The target was Immunity protein 26, or possibly a single domain of it. Its binding site was a largely nonpolar patch of beta strands and adjoining loops, and the binder was a 118-residue nanobody.

Target sequence: MTEFAFTCTGVRADRFAAGPTLVFRLRITATGDEPVHAMALRCQIRIEPAKRGYENAEAEGLADLFGERSRWGSTLQPVQFAQVSVMVPAFTEETETDLVVPCTYDMDIAATRYFDALTSGEVPLLMLFSGTAFTGAGGFRVEPVPWDREAVFRMPVATWREMVEQHFPGCGWIRLPRDTMDALLAFRSRRALPSWEATVRALLDESGGAPPAPPRRFSLTGITSTTGRTAP

Starting nanobody: QVKLEESGGGLVQAGGSLRLSCAASGRTSDIIAEGWFRQTPGKERELVAAIILELGSTHYADSVKGRFTISRDNAKSTVYLQMNSLKPEDTAVYYCAALRLGGGWQYWGPGTQVTVSS

The two are predicted to dock like this:
């Protein structure tokens, strides 16, 4: 039986992909005398938030995901980032292959908000491997990749930021409940607006444009919003 | 699920040729390899040839190298076994099989008889 080991040796933003894409470089080693004809490899990639420290500004940005810092002992749980598959070509002893991870609408929004909240350092990742290897010097045997094969990797936050800037300069995310999204679609259709940006700008223009300052009441900063809306 | 159906078996004289076909239907998206096995009475099934779908690479039992060729038409979801220079020793029931990611050879056809007369 062939023993396999996996090491992630790097990551890069793929500047030539149609959308935002990370490419992780994976080294695979096989212990045994037999060649590997191919390996159908599956990899789950998880963020392990508890395995790094955070600056105050980062902690503030993570409050929507994990609550206040005092609760992080119970709330900093792993976040699914990606699941990818690759067919690794024939090799003996050792090979390198790329894990191509599209970071599009299919990616977990919690992962996106986590990455966007970070300003520096590295993201602690855990990669969990499974799959099927095709082996045998004089034949063709099917061997499982053992379920407990994993790798750790610390991805620079700068790499995430580079990827985002290449594909979405000056952009952000919003998540809306379905009924709010339906209302927004109806508004867009009634006004024949050509894009979501135009739709949101039309709403902002009708409400007075600028976001209101937060309410202020005691020794805390807060200001009651008074922005009016002209109805169509 | 996946259904596999072989065709093309039969009787042929030694030195002759046959082409086996195996059509796959159903949910084939998880299939990563296809192959041909054969079995003679009283013996275990043996892998004859395999093709890894995404890579197109092929593998053969030593007893058939140079004589048999496995190939696949992806548009038809059909795998073929071209058997040339047939010998009486090639007489067997031939089975098409498909392998899912993370599993073994999970899907099998009913088999087709190939008989090579001397």

The site included target strand residues A38, A40, M87, S130, T132, F134 and V142, with P89 and F140 in loops. Positions are numbered sequentially along each chain, not by an antibody scheme. All structures were modelled, and every statement about binding came from a computed assessment of the interface, not from measurement. Each mutant was built on and compared with the working design, the best nanobody up to that point.

## Mutant 1

The mutations were E to Q at position 54, in the binder's CDR2 loop, and Q to D at position 106, in CDR3. E54 lay against target M87, while Q106 had no lasting target contact. The pair was predicted to be harmless but brought no gain, and was not kept. Q54 still met M87 and D106 remained unengaged, suggesting that neither charge mattered much.

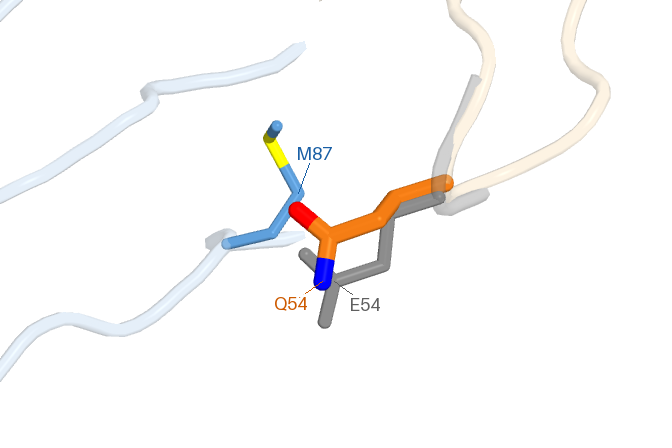
E to Q at position 54 beside target M87, with the old side chain gray, the new one orange and target residues blue. Each close-up shows one of several predicted models, with close polar atoms joined by dashes; only those that persist from model to model count as bonds in the text.

## Mutant 2

A to Y at position 33, in CDR1, was combined with L to S at position 101, in CDR3. The alanine had touched target F134, and the leucine target A40. Predicted affinity fell sharply, and no reliable complex was obtained. Tyrosine may have crowded F134, or serine may have given up useful nonpolar contact.

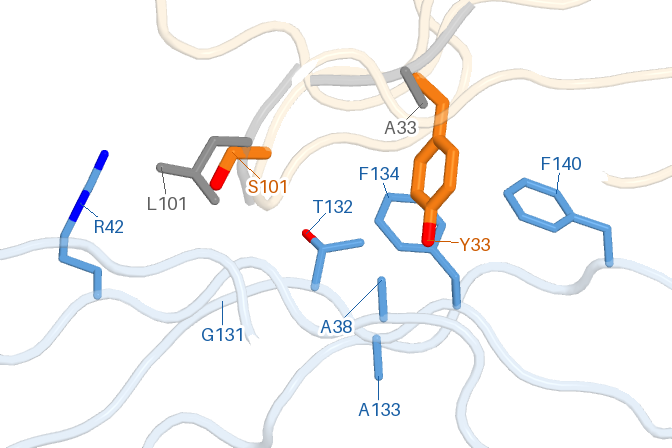
A to Y at position 33 and L to S at position 101, overlaid on the earlier pose near target T132, F134 and F140.

## Mutant 3

This mutant carried H to N at position 59, in CDR2, and G to A at position 102, in CDR3. H59 had rested on target H37 and F140, and the G102 backbone had hydrogen-bonded to target T132. The combination was predicted to be harmful. Its binding mode was uncertain, so loss of the histidine ring against F140 was only one possible cause.

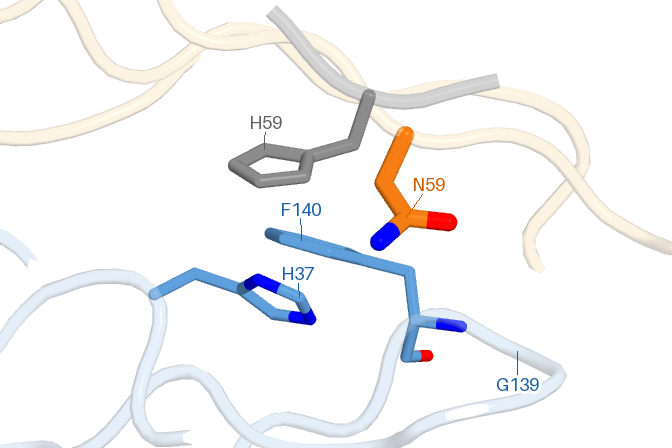
H to N at position 59, with target H37, G139 and F140.

## Mutant 4

I to F at position 52, in CDR2, accompanied H to T at position 59. I52 had sat among target A38, M87, F134 and F140, with H59 against target H37 and F140. A large fall in predicted affinity followed, and the nanobody could not be placed with confidence. Phenylalanine may have fitted the isoleucine's niche poorly, although removal of the histidine could also have contributed.

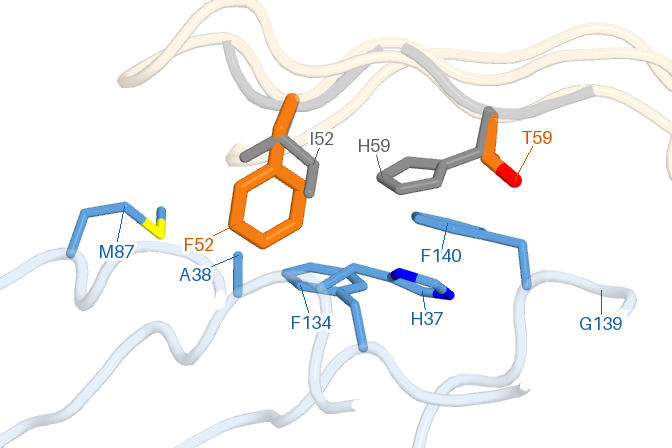
I to F at position 52 and H to T at position 59, superposed on the earlier pose with target H37, M87, F134 and F140.

## Mutant 5

The sole mutation was I to H at position 32, where CDR1 had contacted target T132 and F134. It was predicted to be very harmful and left no dependable pose. A flat, polar ring was probably a poor substitute for a branched hydrocarbon beside F134.

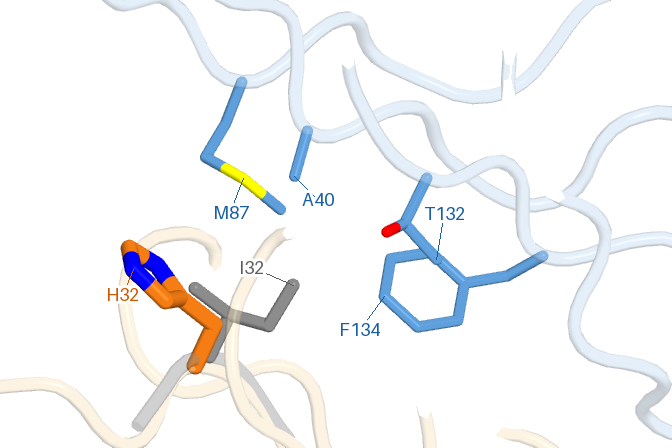
I to H at position 32, near target A40, M87, T132 and F134.

## Mutant 6

CDR2 received A to S at position 50 and E to W at position 54, whose original residues touched target F140 and M87, respectively. Predicted affinity fell. With no trustworthy pose, the cost of a hydroxyl beside F140 could not be separated from that of a bulky ring beside M87.

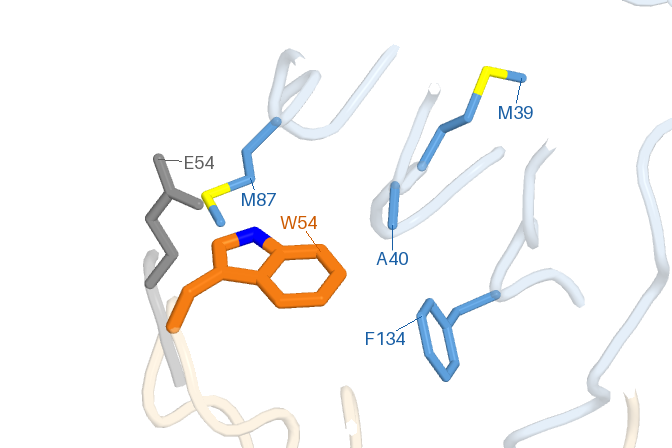
E to W at position 54, with target M39, A40, M87 and F134.

## Mutant 7

I to V at position 52 shortened the side chain contacting target A38, M87, F134 and F140. G to R at position 102 replaced the residue whose backbone bonded to target T132. Together they were predicted to be severely harmful, and the binding mode was unresolved. Valine may have underfilled its niche, or arginine may have been unwelcome near target R42.

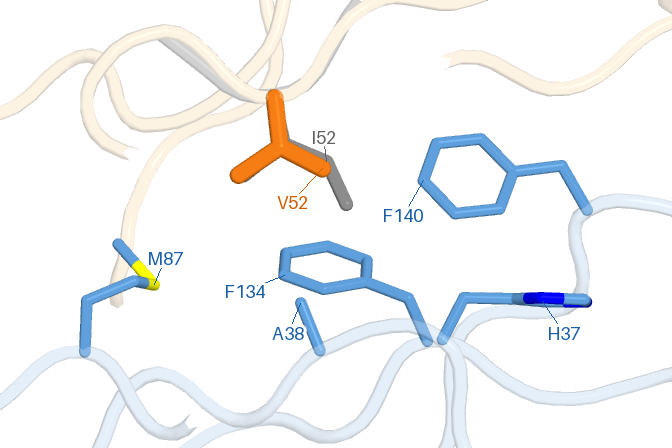
I to V at position 52, among target A38, M87, F134 and F140.

## Mutant 8

E to Q at position 54, against target M87, was now paired with G to Y at position 102, where the glycine backbone had bonded to target T132. Predicted affinity rose, and this mutant became the working design.

Q54 kept its contact, while Y102 lay against target S130 and hydrogen-bonded to it. The backbone bond to T132 shifted to binder L101. Binder I32 gained target A40, and binder W105 lost target F140. Tyrosine, which offers both a broad surface and a polar group, was the likelier source of the gain, given the neutral result with Q54 in mutant 1, but it was not tested alone.

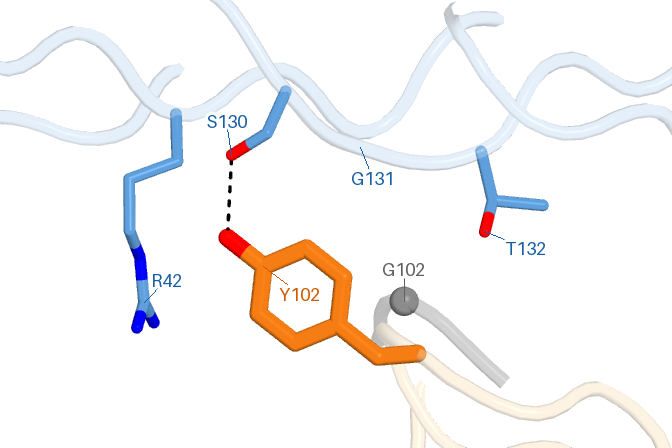
G to Y at position 102, with target R42, S130, G131 and T132.

## Mutant 9

The mutations were L to I at position 55, a CDR2 contact with target M87, and Y to P at position 102, the partner of target S130. Predicted affinity dropped steeply. I55 still touched M87, but P102 made no stable contact. Binder L101 touched target T132 without its backbone bond, and binder I32 lost target A40. Proline probably did the damage by removing the tyrosine side chain and constraining the loop.

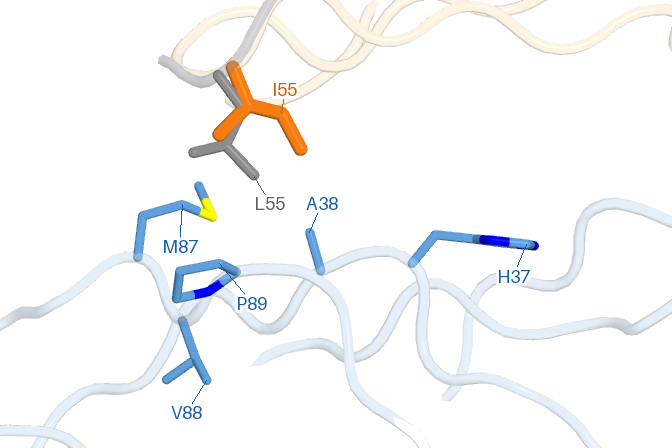
L to I at position 55, near target M87, V88 and P89.

## Mutant 10

A to E at position 33 and I to D at position 52 introduced acidic side chains. A33 had touched target F134, and I52 target M87, F134 and F140. The pair was predicted to be highly harmful, and no credible pose emerged. Burying either carboxylate against these nonpolar residues would likely have cost hydration with little in return.

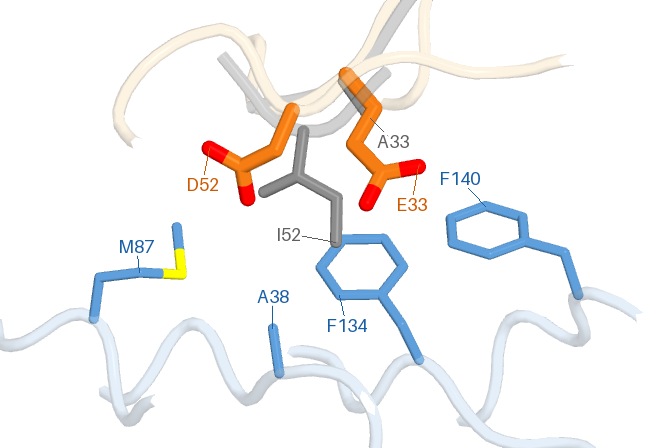
A to E at position 33 and I to D at position 52, placed on the earlier pose with target A38, M87, F134 and F140.

## Mutant 11

CDR3 received L to I at position 99 and G to T at position 104. L99 had contacted target F134 and V142, whereas G104 had no persistent partner. These mutations were predicted to be helpful, and both were carried forward.

I99 retained only V142, which T104 grazed. Binder W105 regained target F140, and the backbone bond to target T132 passed from binder L101 to Y102. The beta-branched residues may have settled the loop into a better shape, though their separate contributions were unknown.

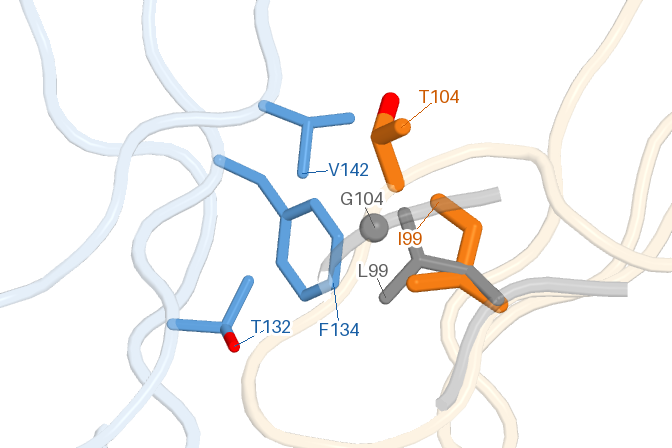
L to I at position 99 and G to T at position 104, with target T132, F134 and V142.

## Mutant 12

G to H at position 103 altered a CDR3 residue that only brushed target T132 and V142. Predicted affinity rose, and the histidine entered the working design. H103 touched the same residues just as lightly, while binder I99 picked up target F134. Its own contacts did not explain the gain, which may have come through loop conformation.

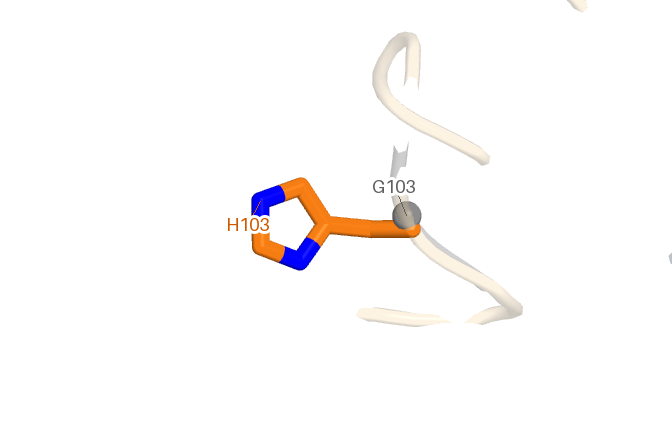
G to H at position 103, with no target residue near enough to be drawn.

## Mutant 13

Q to S at position 54 was combined with Y to A at position 102. Q54 had touched target M87. Y102 had lain on target S130 and G131, hydrogen-bonding to S130 and, through its backbone, to target T132. The changes were predicted to be harmful.

A102 kept G131 and the backbone bond but lost S130, and S54 scarcely reached M87. Binder I52 and L55 lost target A38 and P89, respectively. Binder L101 gained target R42, and binder H103 a backbone bond to T132, but these apparently did not offset the lost side-chain contacts.

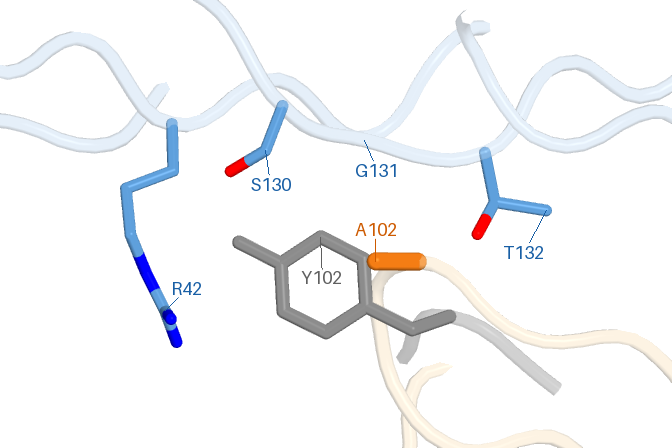
Y to A at position 102, beside target R42, S130, G131 and T132.

## Mutant 14

A to V at position 33 and A to F at position 50 enlarged residues facing target F134 and F140, respectively. The fall in predicted affinity was large. Both contacts persisted, and F50 also reached target H37. However, binder I52 lost F140 while binder I99 gained it, and binder I32 exchanged target A40 and T132 for M87. The added bulk probably pushed neighboring residues out of place.

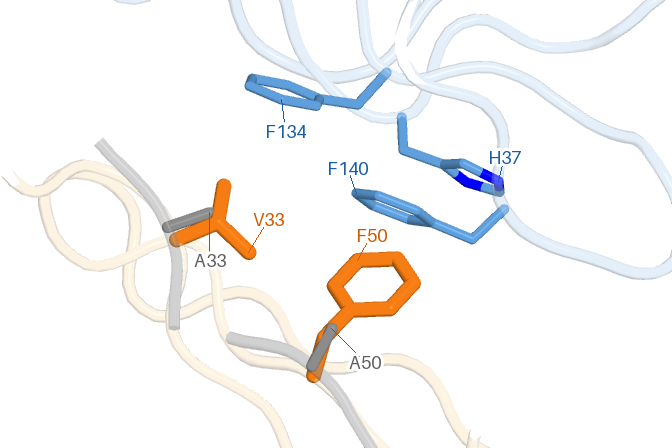
A to V at position 33 and A to F at position 50, with target H37, F134 and F140.

## Mutant 15

L to I at position 55 was tested alone, at a stage when the leucine touched target M87 and P89. It was predicted to be harmless, without improving on the working design, and was not adopted. I55 kept M87 but lost P89, suggesting that the latter contact was dispensable. The result also pointed to proline as the main problem in mutant 9.

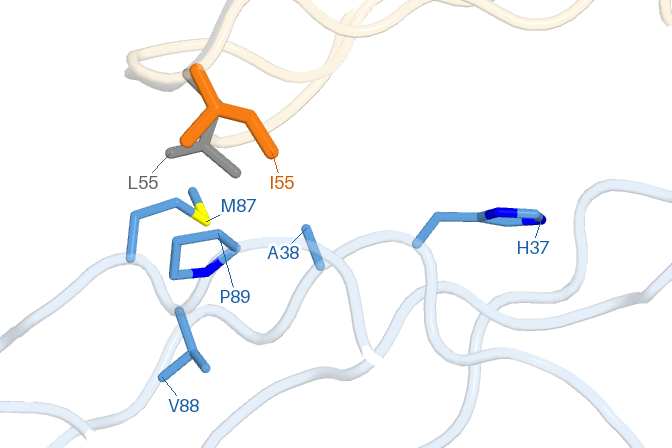
L to I at position 55, alongside target A38, M87 and P89.

## Mutant 16

I to L at position 52 moved the branch point of the side chain nestled among target A38, M87, F134 and F140. Predicted affinity fell. L52 held both phenylalanines but lost A38 and M87. Because the two residues are isomers, shape appeared to matter here as well as hydrophobicity.

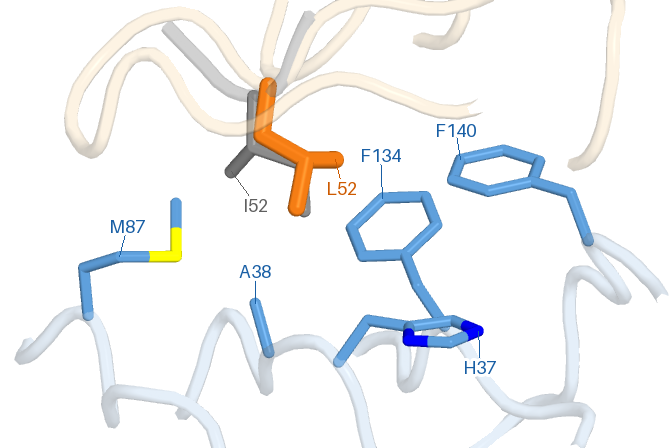
I to L at position 52, with target A38, M87, F134 and F140.

## Mutant 17

L to T at position 55 put a smaller, polar residue where leucine had met target M87 and P89. This was predicted to be harmful. T55 retained only M87, and binder I52 lost its own contact with that methionine. Since isoleucine had also lost P89 without penalty, weaker nonpolar packing around M87 was the likelier cause.

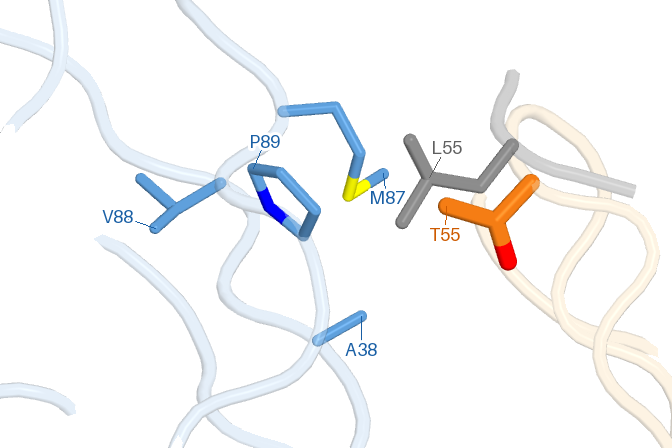
L to T at position 55, near target A38, M87, V88 and P89.

## The final design

Mutant 12 was the best overall, with a confidently modelled interface and much higher predicted affinity than the starting nanobody. It carried Q54, I99, Y102, H103 and T104.

Final nanobody: QVKLEESGGGLVQAGGSLRLSCAASGRTSDIIAEGWFRQTPGKERELVAAIILQLGSTHYADSVKGRFTISRDNAKSTVYLQMNSLKPEDTAVYYCAAIRLYHTWQYWGPGTQVTVSS

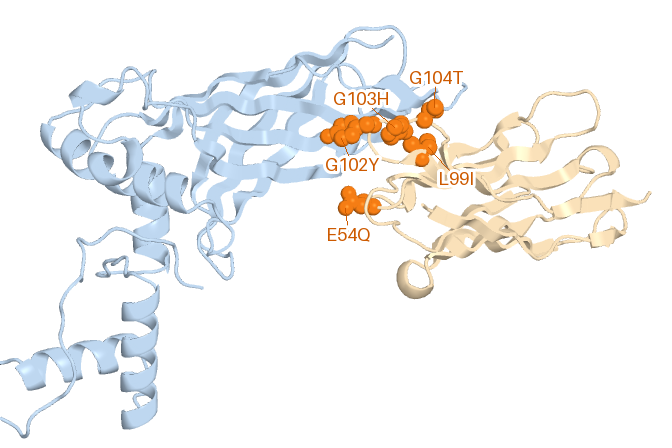
The final complex, with the target pale blue, the binder pale orange and side chains that differ from the start as orange spheres.

The predictions favored close nonpolar packing around target M87, F134 and F140. On the binder, this meant isoleucine at positions 32 and 52, leucine or isoleucine at 55, and small alanines at 33 and 50, with L47, H59 and W105 also covering F140. In CDR3, they favored L101 against target A40, I99 and T104 against target V142, histidine over glycine at 103, and tyrosine at 102, bonding to target S130 and, through its backbone, to T132. Position 54 accepted glutamate or glutamine.

Single mutations argued against H32, L52 and T55 in the binder. Paired mutations, which were less conclusive, argued against bulk at 33 and 50, charge at 33 and 52, replacement of H59, and proline, alanine or arginine at 102.